How does a protein grip a surface that is both oily and crowded with charge? This site, on an archaeal protein of the 2'-5' RNA ligase superfamily, mixes aromatic rings with acidic and basic side chains across strands, loops and a helix. A binder must cover the rings while accommodating the charges beside them. Ours is a nanobody, and its three binding loops, CDR1, CDR2 and CDR3, face the site.

The target sequence: MFSLNILAPGSVERLAEDLFPHLSPFESVRDRHTLVVKRLEGEESLPRIRERLRSALSGRPPFEVRTDGIDYFGRPTRGEGPVVYLRIESPGLYDLHETLCREFGVVAEMEGEEYTPHVTLARGGRISDAEELAKRDVDDVRWTVNRLAVWDARYREAAARLPLRG

The starting nanobody: QVQLQESGGGLVQAGGSLRLSCAASGTIRYGDYMGWYRQAPGKEREFVATIRYFGATKYADSVKGRFTISRDNAKNTVYLQMNSLKPEDTAVYYCAVVRSRDVVNVGNVDYWGQGTQVTVSS

Backbone model:
């Protein structure tokens, strides 16, 4: 159960820490933050996944990502809702996602045209609490992505890292 | 700073078709929704349809199957193809930009156009 992720930089983790007092109404609060680029839900081994990713990422330069306020999924496709998250704006990320969908296929309702890049902050509890948090103004954080991680969802850790050359 | 200009409204017989256009000036983010809302005489403004930059769409149940939203990203323009029009589709149609994914809530709309009248006669 792998995905290709961007690991949150220190600035995003600090933003999440600053929001922590406002996350208490939710049932589960994330303490490690990532941004899913592409789900890799096939039956392929990690070595095969790394080989295909290395090929698909070849020649791709680093790109900018920024946060863009707070929003929520009321009824997420998977797991319990609501899910409150930092919105992400990044033309380069959308382009990369599209390329990876051509290589690895599209997970219905979550990827391709439905892709909503986000950094989850918390989940579970009342929709009204998610609605209220989403109205909060927060400063944008921006950073350059020059490395991606193959994320192992079972252990919530990076299984491999892949650079983006410039 | 986004400005929206609708066009394509008019008078049409029931069962007919119209195509609305909305040209946007300024920056629309990839995560934003563009779309259409409408207000019939004496009623509240209501959601009709939205589309994201890469094509994901959402429709009100009352128009699903009859209306099709599309966009031309090079022209920063969205379109609403309205087929099988009914008298109850008579309304002022407003183009909108919404940053929140809760597009059905009219209070979440960030930018409005000036509106274009659609009148469907029986």
């Amino acid at each position: 159960m792998f995905s290709l992720n961007i690991l949150a930089p220190g600035s995003v983790e600090r933003l999440a820490e600053d929001l922590f007092p406002h996350l208490s109404p939710f049932e589960s609060v994330r303490d490690r933050h990532t941004l899913v680029v592409k789900r890799l839900e096939g039956e392929e081994s990690l070595p095969r996944i790394r080989e295909r990713l290395r090929s698909a990422l070849s020649g791709r330069p680093p790109f900018e990502v920024r946060t863009d306020g707070i929003d929520y999924f009321g009824r997420p496709t998977r797991g319990e809702g609501p899910v409150v998250y930092l919105r992400i704006e990044s033309p380069g990320l959308y382009d990369l996602h599209e390329t990876l969908c051509r290589e690895f296929g599209v997970v219905a309702e979550m990827e391709g045209e439905e892709y909503t890049p986000h950094v989850t902050l918390a989940r579970g509890g009342r929709i009204s609490d998610a609605e209220e948090l989403a109205k909060r103004d927060v400063d944008d954080v921006r950073w350059t992505v020059n490395r991606l991680a193959v994320w192992d969802a079972r252990y919530r850790e990076a299984a491999a890292r892949l650079p983006l050359r410039g | 700073q986004v400005q929206l200009q609708e066009s394509g409204g008019g008078l049409v017989q029931a069962g007919g078709s119209l195509r609305l256009s909305c040209a946007a000036s300024g920056t629309i983010r990839y995560g934003d929704y563009m779309g259409w809302y409408r207000q019939a005489p004496g009623k509240e403004r209501e959601f009709v349809a939205t589309i994201r930059y890469f094509g994901a769409t959402k429709y009100a149940d009352s128009v699903k199957g009859r209306f099709t939203i599309s966009r031309d990203n090079a022209k920063n323009t969205v379109y609403l193809q309205m087929n099988s029009l009914k008298p109850e589709d008579t309304a002022v149609y407003y183009c909108a930009v919404v940053r929140s994914r809760d597009v059905v809530n009219v209070g979440n709309v960030d930018y409005w156009g000036q509106g274009t009248q659609v009148t469907v006669s029986s």

All structures and outcomes here are computed, so read every effect on binding as a prediction. Residues are numbered sequentially along each chain, without antibody numbering. Each design mutates the parent sequence, meaning the best nanobody so far.

## A ring at position 100

What does Ser100→Tyr do in CDR3? The design ranks higher and becomes the parent sequence. Serine only grazes the target's Asp71 and Arg87. Tyrosine lies against Asp71 and hydrogen-bonds to the backbone of target Ala134, so its extra reach probably helps.

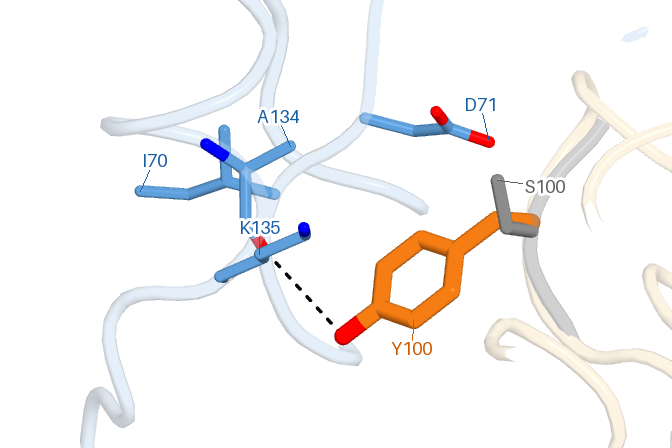
Ser100→Tyr near target Asp71 and Ala134, with the old side chain gray, the new one orange and target residues blue. Dashes in these pictures mark polar contacts in a single prediction; the description keeps to bonds found in a majority of the models.

## Two leucines

How do Phe54→Leu in CDR2 and Arg101→Leu in CDR3 fare together? The pair is predicted to be deleterious. Leu54 still rests on target Tyr94 and adds Glu113. Leu101 keeps the backbone bond to target Asp71 and the contact with Phe73, but gives up arginine's packing on Asp71 and Tyr85 and its hydrogen bond to Thr116. Those losses may matter, though either mutation could be responsible.

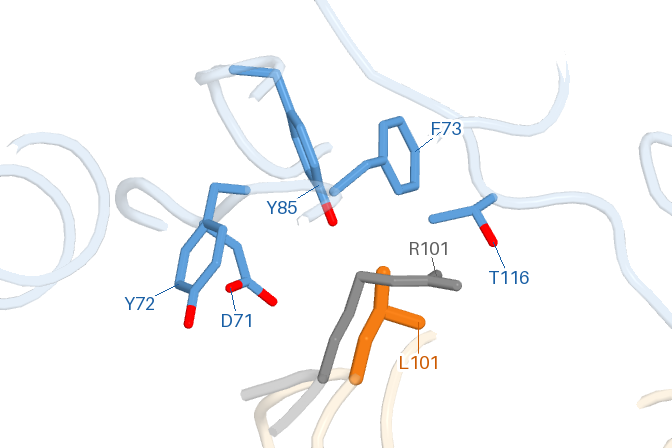
Arg101→Leu beside target Asp71, Phe73, Tyr85 and Thr116.

## Across all three loops

What if Arg29→Tyr and Tyr30→Met in CDR1 join Phe54→Leu in CDR2 and Arg99→Gln in CDR3? This design ranks far lower, and no reliable complex emerges. Both arginines form salt bridges with target Asp68 in the parent sequence, and neutral replacements cannot. The aromatic rings against target Tyr94 go too, so the cause is hard to single out.

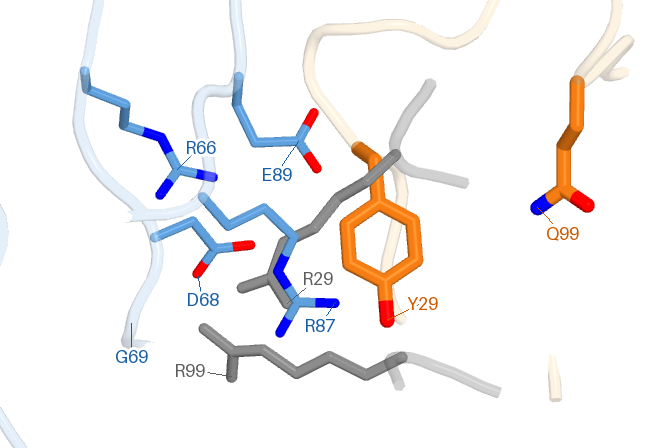
Arg29→Tyr and Arg99→Gln near target Arg66, Asp68, Arg87 and Glu89.

## Reshaping CDR1 and CDR3

What follows from Arg29→His and Gly31→Lys in CDR1, with Tyr100→Pro and Arg101→Phe in CDR3? The set is predicted to be strongly deleterious, leaving the binding geometry uncertain. Lysine adds bulk where glycine's backbone bonds to target Glu89, while proline constrains CDR3 and cannot reach Ala134 as tyrosine does. Either is a plausible culprit, as are the lost arginines.

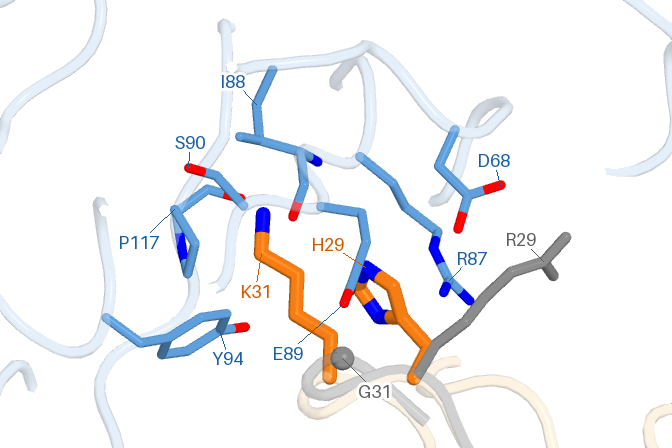
Arg29→His and Gly31→Lys laid onto the parent's pose, near target Asp68, Glu89 and Tyr94.

## Serine at position 101

How does Arg101→Ser in CDR3 do alone? It ranks lower. Serine hydrogen-bonds to target Asp71 and the backbone of Tyr72, but no longer reaches Phe73, Tyr85 or Thr116, and CDR2 loses contacts with target Glu113 and Glu114. The new polar bonds apparently do not replace a long side chain lying against the rings.

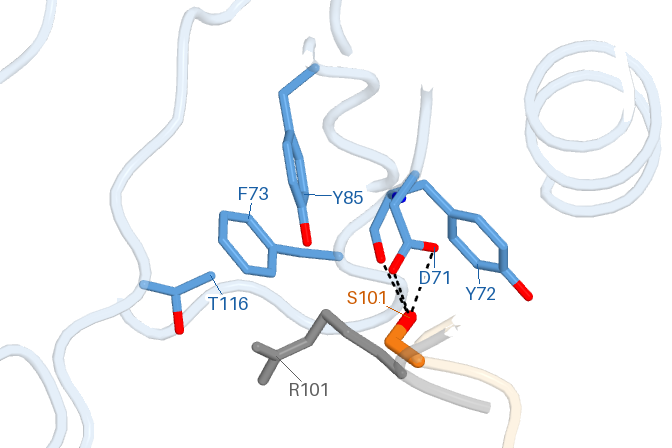
Arg101→Ser among target Asp71, Tyr72, Phe73 and Tyr85.

## Further along CDR3

Does Asn108→Gly matter? It is predicted to be deleterious. Neither residue touches the target consistently, and the nanobody's Arg52 even gains a hydrogen bond to target Tyr94. The contacts do not explain the result, though glycine might loosen the loop.

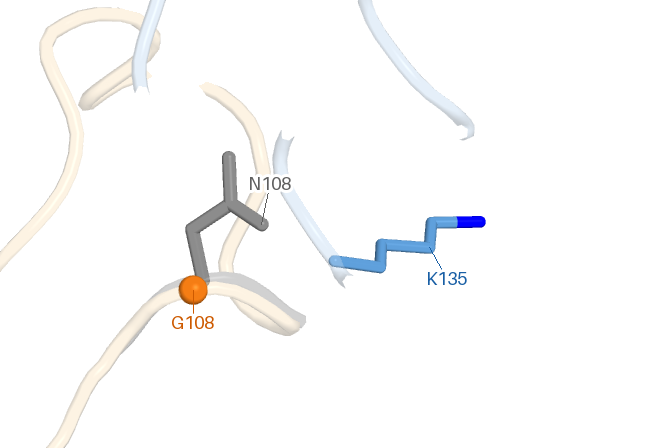
Asn108→Gly with target Lys135.

## Related side chains

What about Tyr100→Phe and Arg101→Lys in CDR3? The design ranks far lower and has no dependable docked structure. Phenylalanine lacks the hydroxyl that bonds to target Ala134. Lysine keeps the charge but lacks arginine's flat, hydrogen-bonding tip, which may suit target Phe73, Tyr85 and Thr116. Their separate effects are unknown.

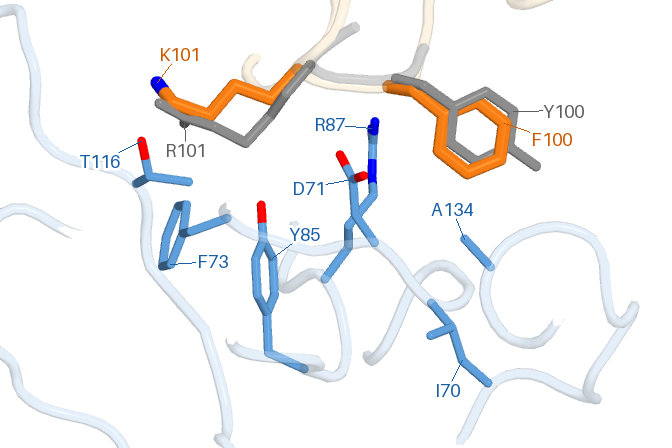
Tyr100→Phe and Arg101→Lys near target Asp71, Phe73, Tyr85 and Ala134.

## Small polar groups

What comes of Asp32→Asn in CDR1 with Ala56→Ser in CDR2? The pair is predicted to be neutral, and the parent sequence stays. Asn32 trades a salt bridge with target Arg87 for a hydrogen bond, and removes a negative charge near Asp68. Ser56 stays against target Glu113 and bonds to Glu114. Gains and losses may cancel.

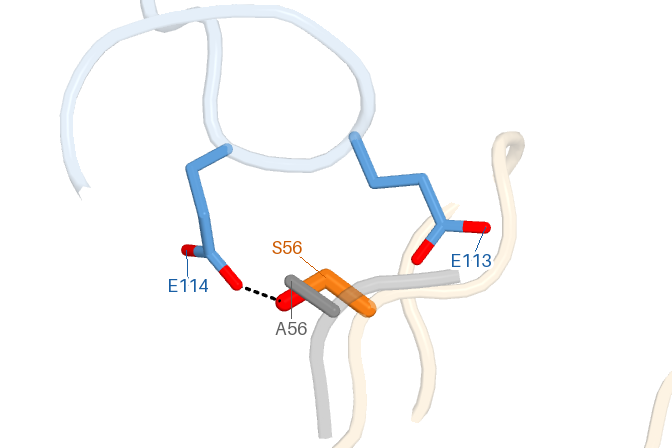
Ala56→Ser beside target Glu113 and Glu114.

## An acid and a glycine

How does the nanobody take Tyr30→Asp in CDR1 and Ala56→Gly in CDR2? It ranks far lower, with no trustworthy placement on the target. Aspartate puts a charge where a ring covers target Pro91 and Tyr94, next to acidic Glu89. That looks unfavorable, but glycine also removes the methyl group against target Glu113.

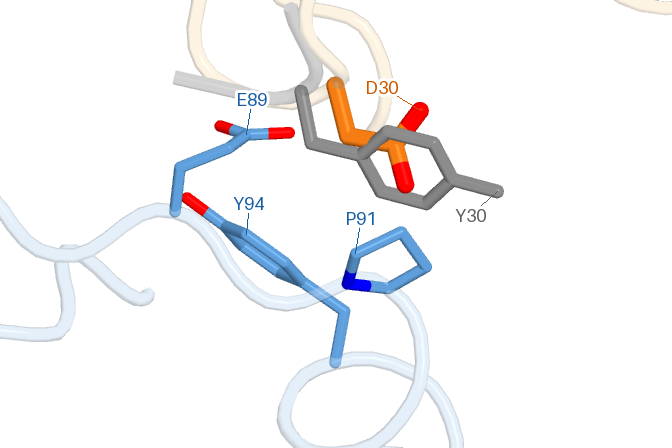
Tyr30→Asp laid onto the parent's pose, near target Glu89, Pro91 and Tyr94.

## Moving the arginine

What happens with Tyr100→Arg and Arg101→Leu in CDR3? The combination is predicted to be beneficial and becomes the parent sequence. Arg100 forms a salt bridge with target Asp71 and bonds to the backbones of Ile70 and Ala134, although it sits near positive Arg87. Leu101 retains contact with target Phe73. Arg100's gains plausibly outweigh both leucine's shorter reach and the loss of CDR1's backbone bonds to target Glu89.

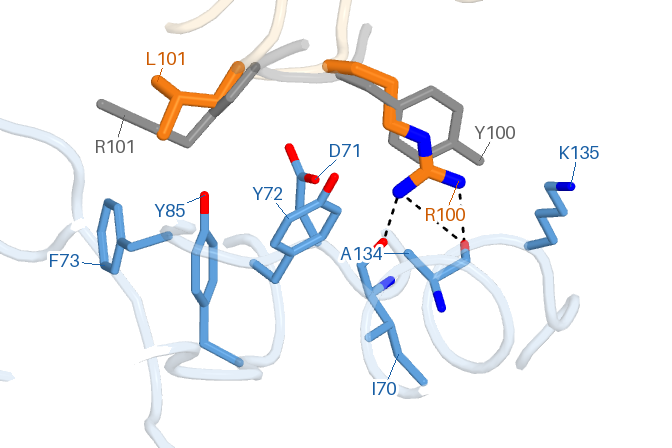
Tyr100→Arg and Arg101→Leu near target Ile70, Asp71, Phe73 and Ala134.

## Isoleucine and lysine

And Arg100→Ile with Leu101→Lys, again in CDR3? This ranks far lower, and the complex cannot be modeled with confidence. Isoleucine offers no side-chain bonds to target Asp71 or the nearby backbone, while lysine brings a charge toward Phe73. Both designs containing Lys101 fare badly, but both also change position 100.

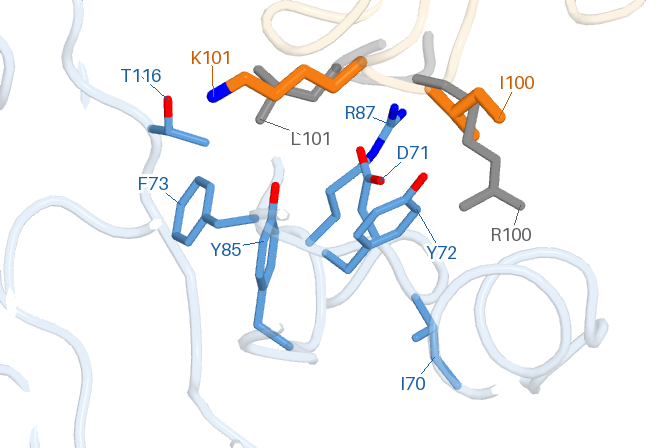
Arg100→Ile and Leu101→Lys near target Ile70, Asp71 and Phe73.

## Serine at position 30

What is the effect of Tyr30→Ser in CDR1? The prediction is deleterious. Serine still touches target Pro91 and Tyr94 and adds hydrogen bonds to Glu89, but it offers much less nonpolar surface. That may be the cost, along with bonds lost from the nanobody's Arg52 to target Thr116 and from its Arg100 to target Ile70.

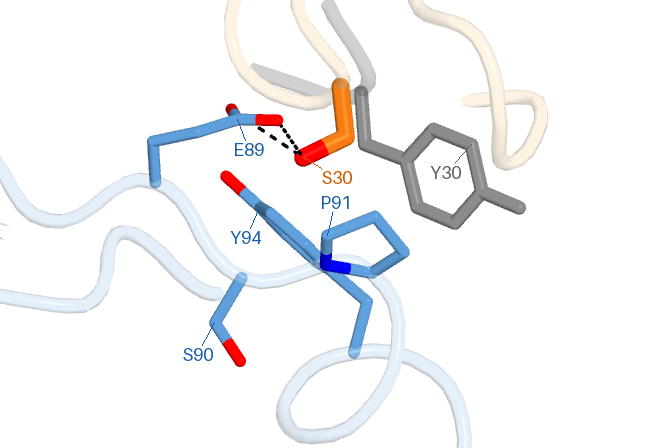
Tyr30→Ser beside target Glu89, Pro91 and Tyr94.

## Leucine at position 31

How does Gly31→Leu in CDR1 fare? It ranks far lower, without a credible bound arrangement. Glycine only brushes target Glu89 and Tyr94 in this parent, yet this mutation alone is enough. There may be no room for leucine, or the loop may need a backbone shape that favors glycine.

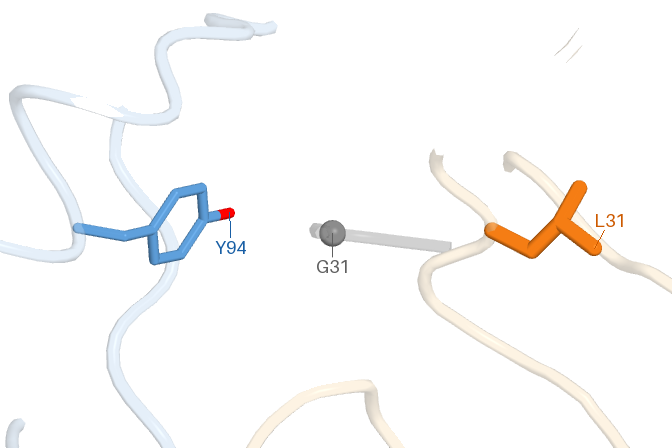
Gly31→Leu laid onto the parent's pose, beside target Tyr94.

## Rearranging charges

What do Arg29→Asp in CDR1 and Arg99→Lys in CDR3 bring? Together they rank higher and are carried forward. Arg29 pairs with target Asp68 but sits near positive Arg66 and Arg87. Asp29 pairs with Arg66 instead, while Lys99 takes over Asp68, and CDR1 regains its backbone bonds to target Glu89. This matching of charges seems to outweigh Asp29's acidic neighbors, Lys99's closeness to target Arg87 and the loss of Arg100's salt bridge.

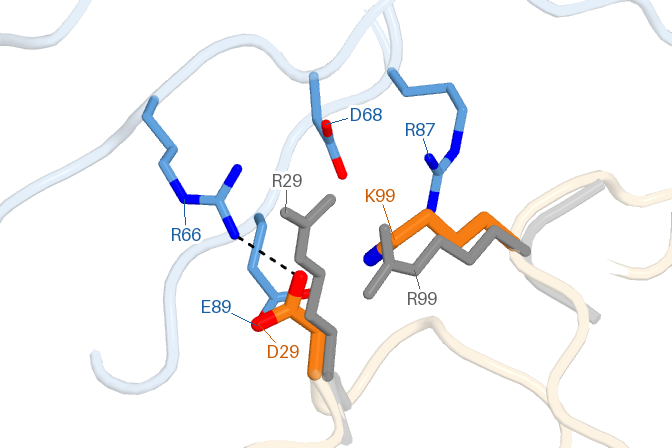
Arg29→Asp and Arg99→Lys among target Arg66, Asp68, Arg87 and Glu89.

## Four changes in CDR3

How do Arg100→Ser, Leu101→Arg, Asp102→Asn and Asp110→Asn combine? They are predicted to be beneficial, giving a new parent sequence. Ser100 gives up target Ile70 and Ala134 but hydrogen-bonds to Asp71, and Arg101 lies against both Phe73 and Tyr85. Where Asp102 hardly meets target Tyr72, Asn102 rests on it and bonds to its backbone and to Asp71. Position 110 makes no lasting contact either way. The closer fit to this strand may offset lost bonds to target Arg87, though no mutation can be credited alone.

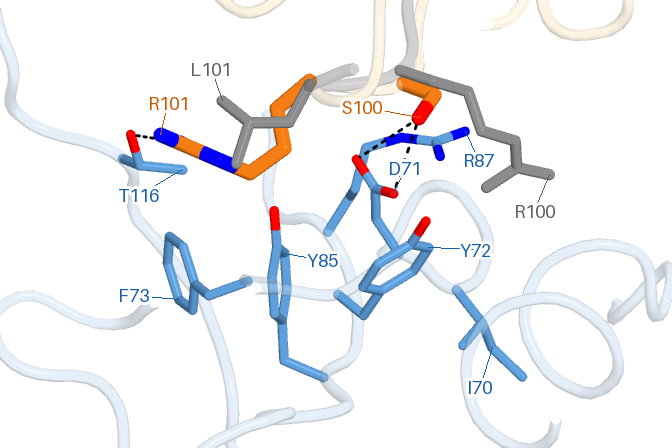
Arg100→Ser and Leu101→Arg near target Asp71, Tyr72, Phe73 and Tyr85.

## CDR2 and CDR3 together

What about Phe54→Arg and Ala56→Gly in CDR2, with Lys99→Arg and Asn102→Asp in CDR3? The design ranks far lower. Arg54 stays on target Tyr94 and adds salt bridges to Asp95 and Glu98, while Arg99 keeps the one to Asp68. However, Gly56 nearly loses target Glu113, Arg101 leaves Tyr85, and Asp102 drops the bond to Asp71 and sits near acidic Glu131. Extra salt bridges, perhaps weakened by water, do not appear to compensate.

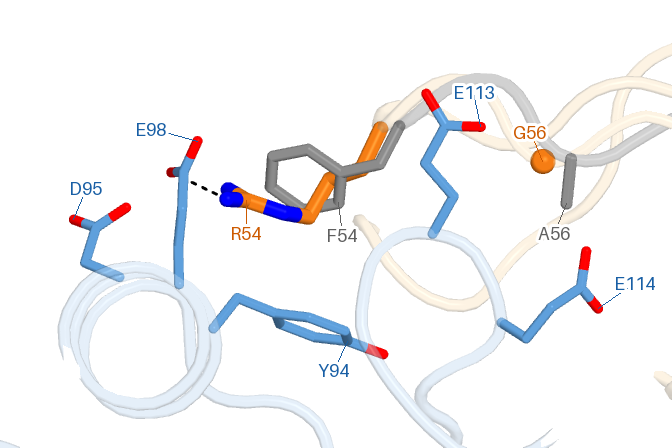
Phe54→Arg and Ala56→Gly near target Tyr94, Asp95, Glu98 and Glu113.

## Isoleucine at position 30

Where does Tyr30→Ile in CDR1 land? It ranks about level with the parent sequence, which is kept. Isoleucine preserves the backbone bond to target Glu89 and covers Pro91 and Tyr94, suggesting that nonpolar bulk matters more here than an aromatic ring.

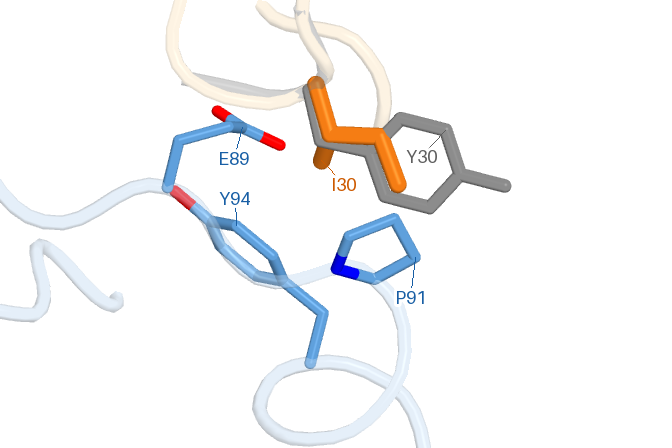
Tyr30→Ile against target Glu89, Pro91 and Tyr94.

## Asparagine at position 52

What does Arg52→Asn do in CDR2? It is predicted to be neutral and is not adopted. Arginine bonds to target Tyr94, Thr116 and the backbones of Glu114 and Tyr115, whereas asparagine bonds only to the backbone of Glu113. New packing by the nanobody's Phe54 and Lys99 may compensate, or arginine's network may contribute less than it appears to.

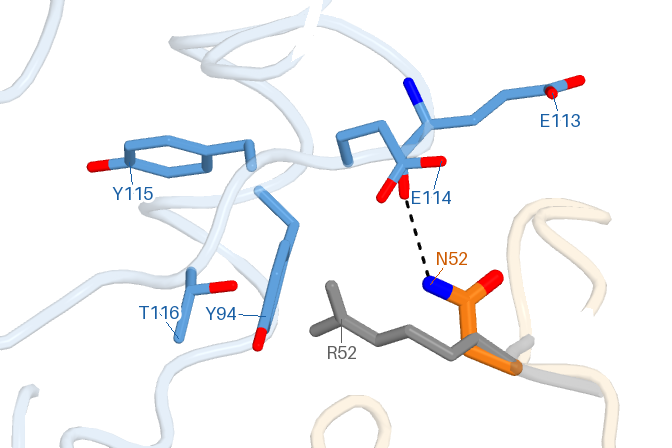
Arg52→Asn near target Tyr94 and the loop from Glu113 to Thr116.

## What the target wants

The best design overall carries Arg29→Asp, Arg99→Lys, Asp102→Asn and Asp110→Asn, with Ser100 and Arg101 back as they began. It ranks far higher than the starting nanobody, and its interface is predicted with confidence.

Its sequence: QVQLQESGGGLVQAGGSLRLSCAASGTIDYGDYMGWYRQAPGKEREFVATIRYFGATKYADSVKGRFTISRDNAKNTVYLQMNSLKPEDTAVYYCAVVKSRNVVNVGNVNYWGQGTQVTVSS

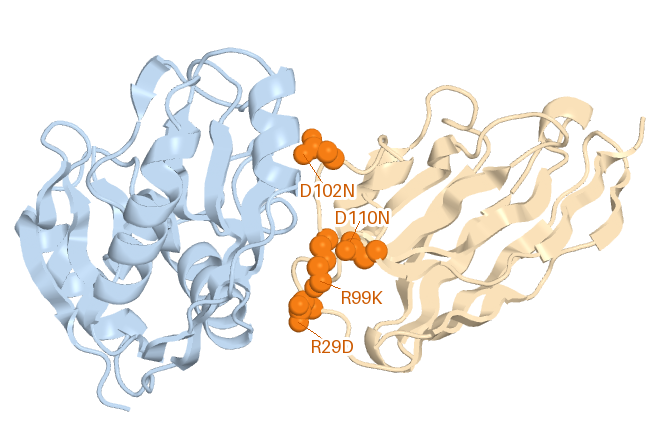
The final complex, with the target pale blue, the nanobody pale orange and side chains that differ from the start as orange spheres.

In CDR1, the predictions favor a sizable nonpolar side chain at position 30, tyrosine or isoleucine, over target Pro91 and Tyr94, followed by glycine at 31. They also favor Asp29 and CDR3's Lys99 as a pair, facing target Arg66 and Asp68 respectively.

Along target Asp71 to Phe73, the favored arrangement is a hydrogen-bond donor at 100, arginine at 101 reaching Phe73 and Tyr85, and neutral asparagine at 102. These positions seem interdependent, since Leu101 also serves when paired with Arg100. In CDR2, the best design keeps Phe54 against target Tyr94 and Ala56 against Glu113, while position 52 accepts arginine or asparagine.

The predictions argue against bulk at 31, serine at 30 or 101, and glycine at 108. Aspartate at 30, glycine at 56, lysine at 101 and nonpolar residues at 100 are also suspect, though they appear only alongside other mutations. Added hydrogen bonds and salt bridges are not enough for a higher ranking, especially when packing against the target's rings is given up.